Side-chain changes in a minibinder against UPF0102 protein E2O51_02300

The target is UPF0102 protein E2O51_02300 from a Gammaproteobacteria bacterium.

Target sequence: MTRQASGHSWEAVARDYLQTRGLRILKQRYRCRLGELDLVCSDGATIVIVEVRARKKGSLASAIESVDRKKRRKIIMATQHLLMCNPQWNTQPLRFDVFAVSDIDTTTPQFQWMQNAFDAD

Starting binder sequence: MERISIKIDKLPDGYRVIVDINGKEYIFNAFEFPNKKGEKDFELRLIEGPNPSFSLQRFIINVLRYVL

All structures and binding effects described here are computed predictions, not measurements.

The first variant combines E2M and I4W in the binder's first strand with L56S in its helix. Glu2 forms a salt bridge with target Arg21 and a hydrogen bond with Tyr17, Ile4 rests on target Tyr17 and Phe111, and Leu56 grazes target Thr20. The combination is predicted to be strongly deleterious. The model cannot place the binder reliably, and no single change can be blamed.

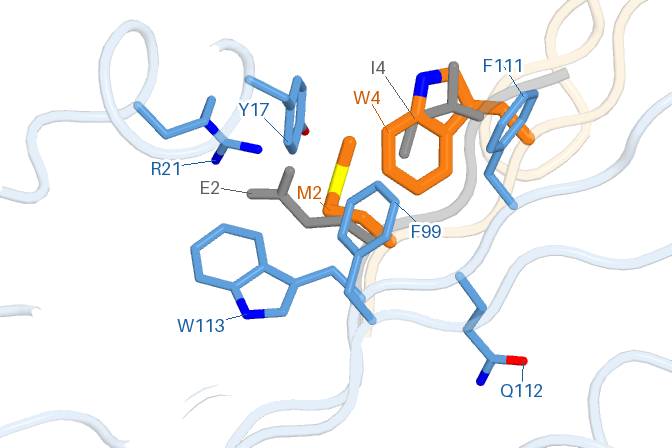
I4W and E2M near target Tyr17, Arg21 and Phe111, with old side chains gray, new ones orange and target residues blue. Each close-up shows one of several predicted models, with close polar atoms joined by dashes; the description keeps to bonds found in a majority of the models.

I4M, I6S and K7R all alter the starting design's first strand. Both isoleucines touch target Phe111, Ile6 also meets target Pro109, and Lys7 lies against target Thr108. Computed binding goes down sharply. Met4 and Arg7 keep their partners and the backbone pairing survives, but Ser6 loses the nonpolar packing, which makes it the likeliest cause.

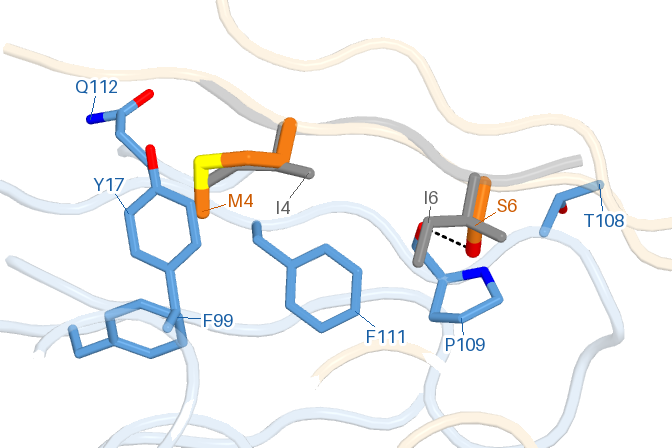
I4M and I6S near target Tyr17, Pro109 and Phe111.

E2D shortens the binder's acidic side chain that contacts target Tyr17, Arg21 and Trp113. The change is predicted to be beneficial, and this variant becomes the current lead. Asp2 keeps the salt bridge and hydrogen bonds without lying against Arg21, and binder Met1 gains contact with target Met114. A shorter side chain may make the same polar bonds at less cost in flexibility.

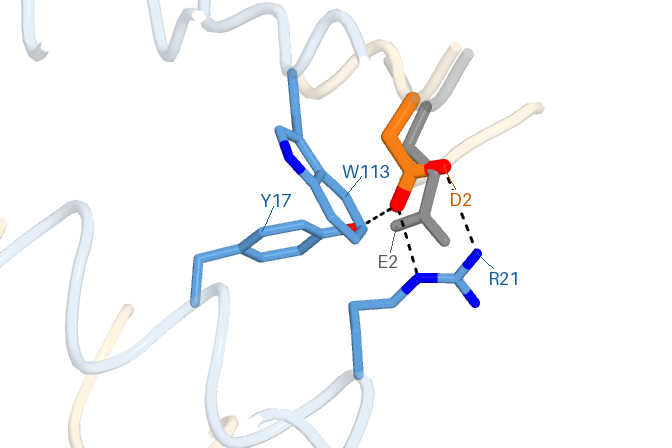
E2D with target Tyr17, Arg21 and Trp113.

I4L and I6N in the strand come with V63I in the helix. All three original residues touch target Phe111, and the isoleucines also pair with the target's backbone. This variant is far less likely to bind, by the model. No dependable complex emerges, though placing a polar asparagine in a hydrophobic cluster is a plausible cause.

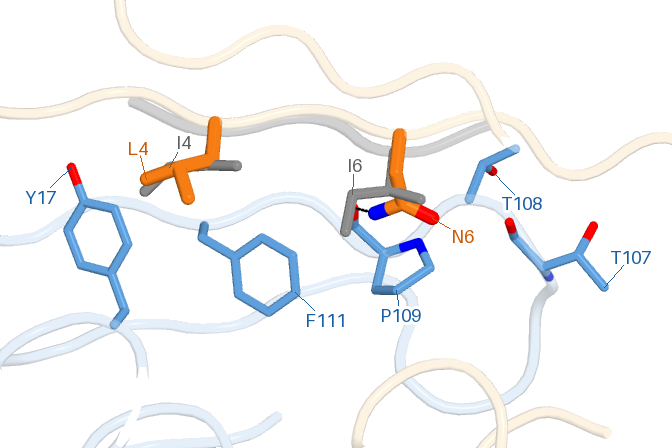
I6N and I4L near target Tyr17, Pro109 and Phe111.

N62S replaces a binder helix residue that hydrogen-bonds to target Asp16. The predicted effect is positive, and the change joins E2D in the current lead. Ser62 keeps that bond, while binder Arg58 loses its salt bridge to Asp16 and some helix packing disappears. The contacts do not explain the gain.

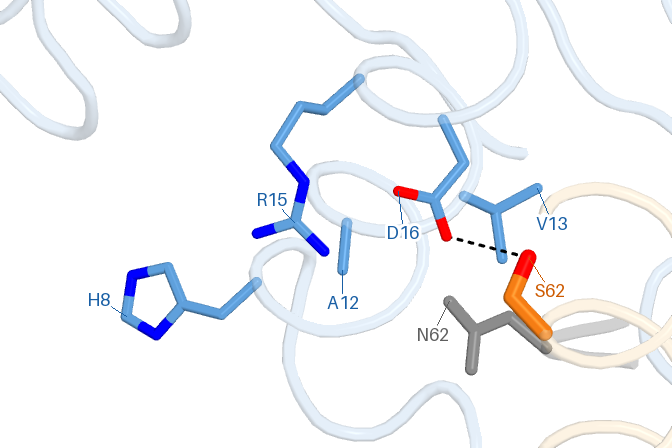
N62S near target Ala12, Val13 and Asp16.

D2I removes the binder carboxylate that bonds to target Arg21 and Tyr17. Computed binding goes down. Ile2 lies against both residues and still pairs with the backbone of target Trp113, but nonpolar contact apparently cannot replace the salt bridge and side-chain hydrogen bond.

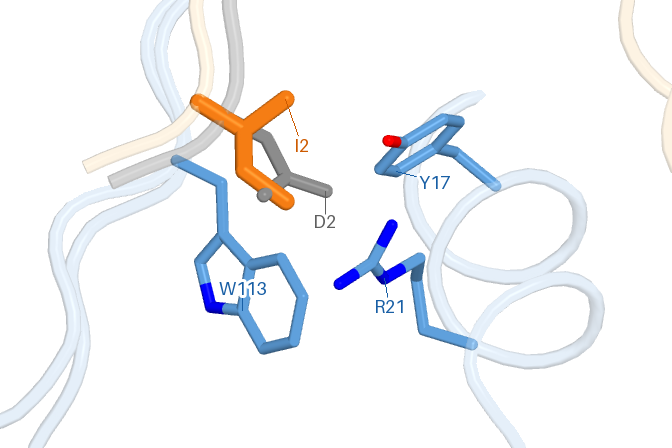
D2I with target Tyr17, Arg21 and Trp113.

V63H puts an imidazole where the binder's helix touches target Phe111. It is predicted to be severely damaging. His63 contacts target Trp10 instead, suggesting that the larger, more polar ring fits poorly beside Phe111.

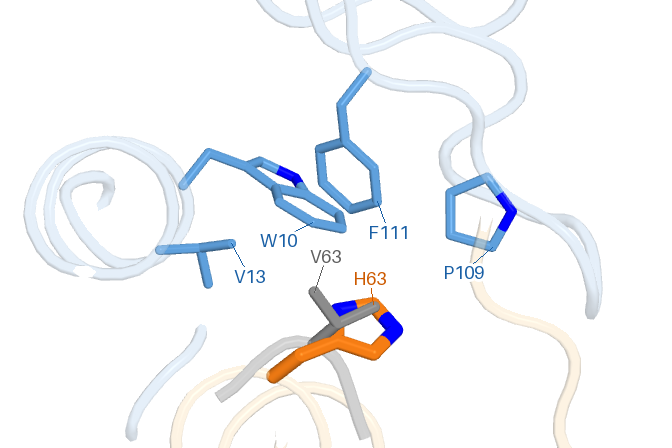
V63H among target Trp10, Val13 and Phe111.

F59V shrinks the binder helix residue that spans target Val13, Asp16 and Tyr17. The predicted effect is strongly negative. Val59 no longer reaches Val13, and binder Ser62 loses its hydrogen bond to Asp16. The aromatic ring probably fills the space between the helices and helps position its neighbors.

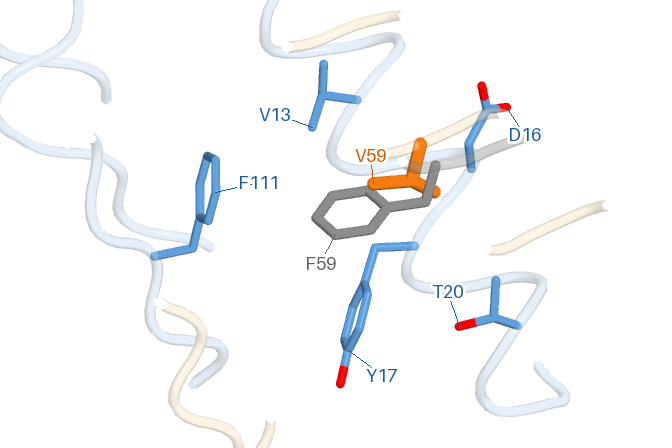
F59V near target Val13, Asp16 and Tyr17.

V63A trims the binder valine that rests on target Phe111. The change is predicted to be neutral and is not kept. Ala63 only brushes target Val13 and Phe111, but binder Ile6 and Val67 gain contacts with target Pro109 and Trp10, respectively, which may compensate. This position seems to accept lost volume more readily than polar bulk.

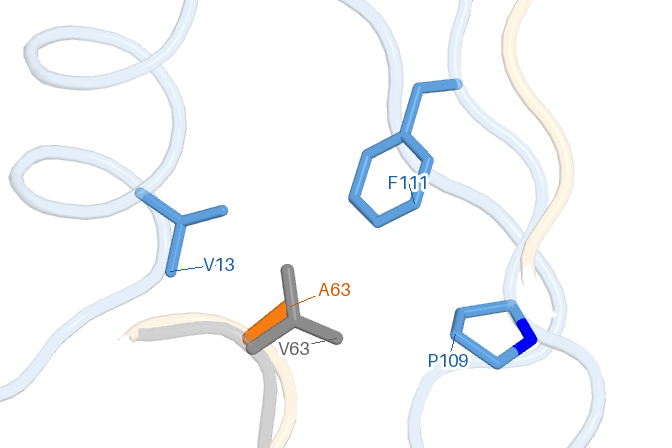
V63A near target Val13, Pro109 and Phe111.

The next variant carries D2E, I61V and S62D. Asp2 pairs with target Arg21, while in the helix Ile61 has no lasting target contact and Ser62 bonds to target Asp16. By the model, it is less likely to bind than the current lead. Glu2 keeps the salt bridge, but Asp62 trades the hydrogen bond for a negative charge beside Asp16. Both repulsion and the reversal of E2D may contribute.

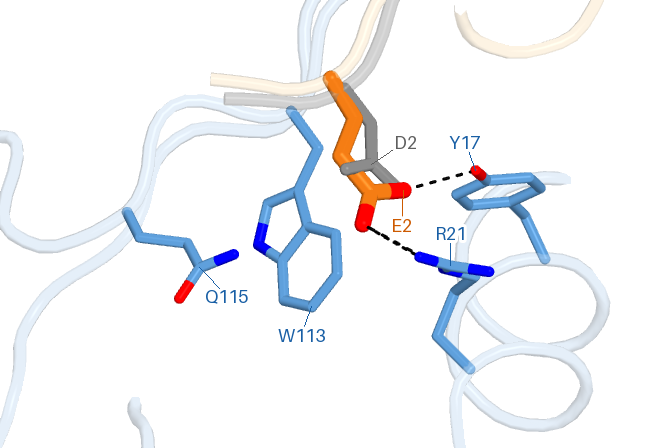
D2E with target Tyr17, Arg21 and Trp113.

V67W enlarges a residue at the end of the binder's helix that touches target Thr107. It is predicted to be deleterious. Trp67 adds contacts with target Trp10, Ile104, Thr106 and Pro109, including a hydrogen bond to the Thr106 backbone. These do not account for the decline, although accommodating so large a ring may carry a cost.

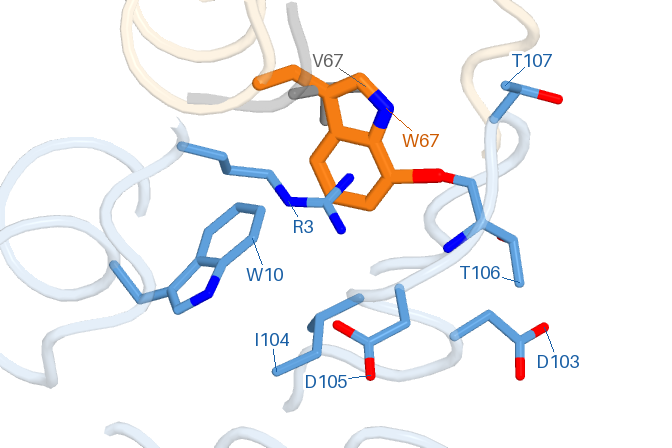
V67W near target Trp10, Ile104, Thr106 and Thr107.

R3K exchanges one basic residue for another at a binder strand position that skims target Phe111 and Gln112. Computed binding is essentially unchanged, and the arginine stays. Lys3 makes the same glancing contacts, so the swap probably matters little to the interface.

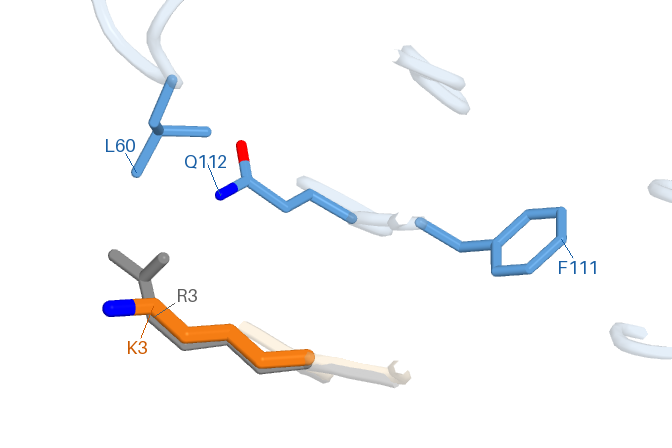
R3K near target Leu60, Phe111 and Gln112.

S55N alters a binder helix residue lying against target Thr20. It is predicted to be tolerated, with no advantage, and is not carried forward. Asn55 adds packing and a hydrogen bond to the backbone at target Gln19, and binder Arg58 regains its salt bridge. These polar bonds may do little more than replace bonds to water.

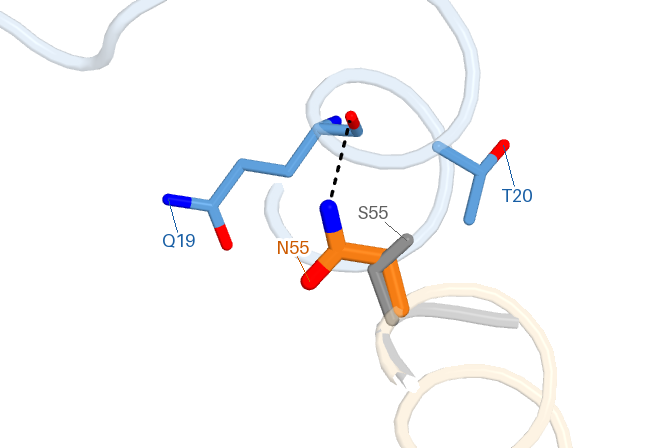
S55N beside target Gln19 and Thr20.

R3Y, F59Y and L68H come together. Binder Arg3 lightly touches target Gln112, Phe59 covers target Val13, Asp16 and Tyr17, and the backbone of the terminal Leu68 bonds to the target's own Arg3. The predicted effect is negative. Tyr3 gains a hydrogen bond to Gln112, Tyr59 keeps the same partners, and His68 has no stable contact. The lost terminal bond or a poorly accommodated Tyr59 hydroxyl could be responsible, but neither is tested alone.

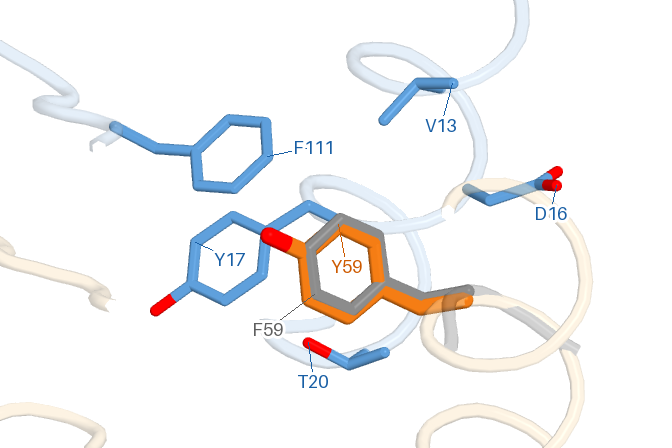
F59Y near target Val13, Asp16 and Tyr17.

Another variant joins M1N at the binder's amino terminus with S55E and Y66A in the helix. Met1 touches target Gln112 and Met114, Ser55 meets target Thr20, and Tyr66 lies against target Arg3, Ser9 and Trp10, hydrogen-bonding to Trp10. The combination is predicted to be advantageous, and all three changes enter the current lead. Asn1 bonds to the backbone of target Gln115, Glu55 extends to target Gln19, and Ala66 retains only packing against Trp10. Binder Arg58 recovers its salt bridge, and Ser62 and Val63 now touch target Val13. The helix may settle better without the tyrosine, but no single change can be credited.

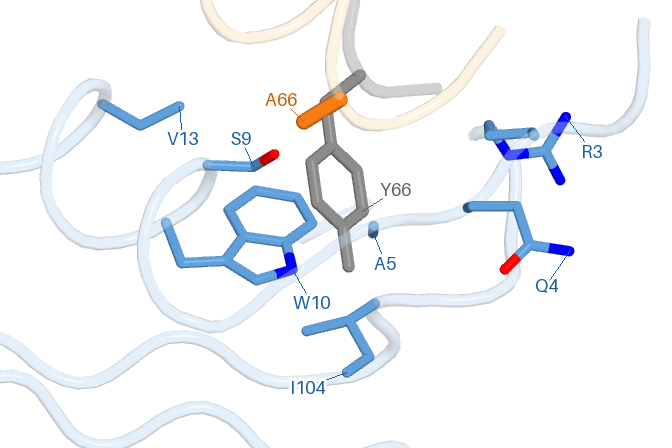
Y66A near target Arg3, Ser9 and Trp10.

R58K replaces the binder helix arginine that forms a salt bridge with target Asp16 and a hydrogen bond with Gln19. The predicted effect is neutral, so Arg58 remains. Lys58 loses the Gln19 bond and sits near the like charge of target Arg15, but it keeps the salt bridge, which seems sufficient.

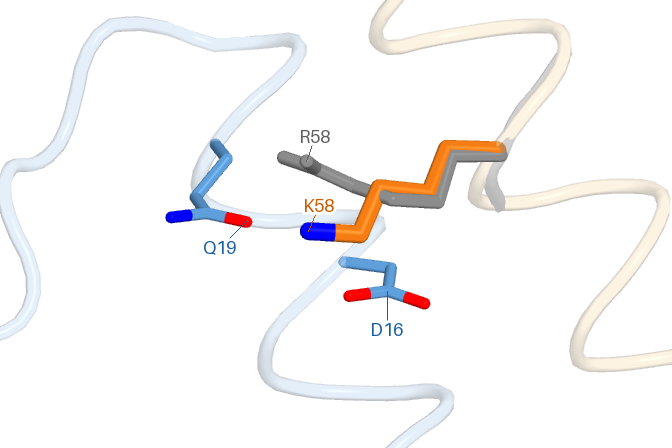
R58K beside target Asp16 and Gln19.

E55S restores the binder's original serine where glutamate touches target Gln19 and Thr20. Computed binding holds about level, and Glu55 stays. Ser55 touches only Thr20, and binder Arg58 loses its bond to Gln19. This suggests that the earlier gain owes more to M1N, Y66A or both than to S55E.

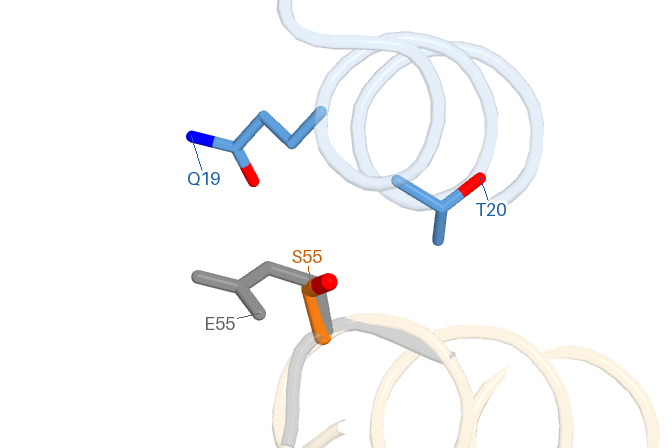
E55S beside target Gln19 and Thr20.

A66Q lengthens the binder helix residue resting on target Trp10. The variant is about as likely to bind as the current lead, by the model, and is not adopted. Gln66 keeps that contact and adds target Ser9, so there appears to be room for a flexible side chain but little to gain from it.

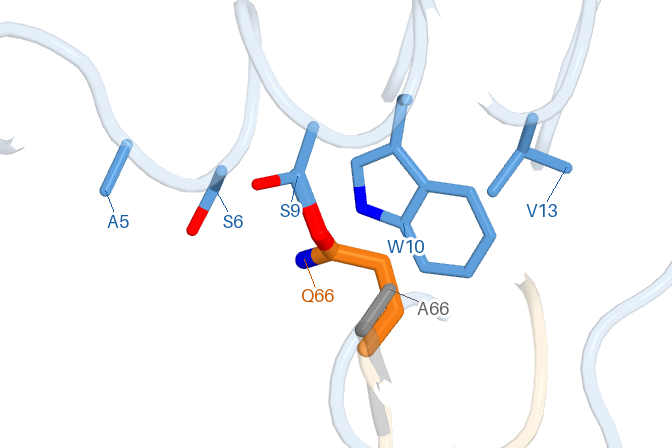
A66Q near target Ser9 and Trp10.

The best design overall carries M1N, E2D, S55E, N62S and Y66A. By the model, it is far more likely to bind than the starting design.

Final binder sequence: NDRISIKIDKLPDGYRVIVDINGKEYIFNAFEFPNKKGEKDFELRLIEGPNPSFELQRFIISVLRAVL

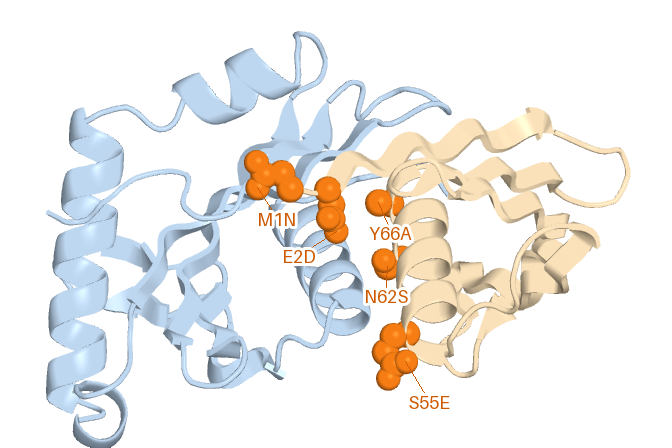
The final complex, with the target pale blue, the binder pale orange and side chains that differ from the start as orange spheres.

The predictions favor a binder that pairs one strand with the backbone of target Thr107, Pro109, Phe111 and Trp113, and lays a helix along the target's helix from Trp10 to Thr20. On the binder's strand, they favor an acid at position 2, preferably aspartate, facing target Arg21 and Tyr17. They also favor keeping the isoleucines at 4 and 6 against target Phe111, although these are changed only in combinations.

On the binder's helix, the preferred residues are phenylalanine at 59, a small nonpolar residue at 63, and serine at 62 facing target Asp16. Either arginine or lysine serves at 58, position 55 accepts several polar side chains, and alanine or glutamine suits 66. The predictions argue against isoleucine at 2, valine at 59, histidine at 63 and tryptophan at 67, and, less certainly, against a polar residue at 6 or an acid at 62.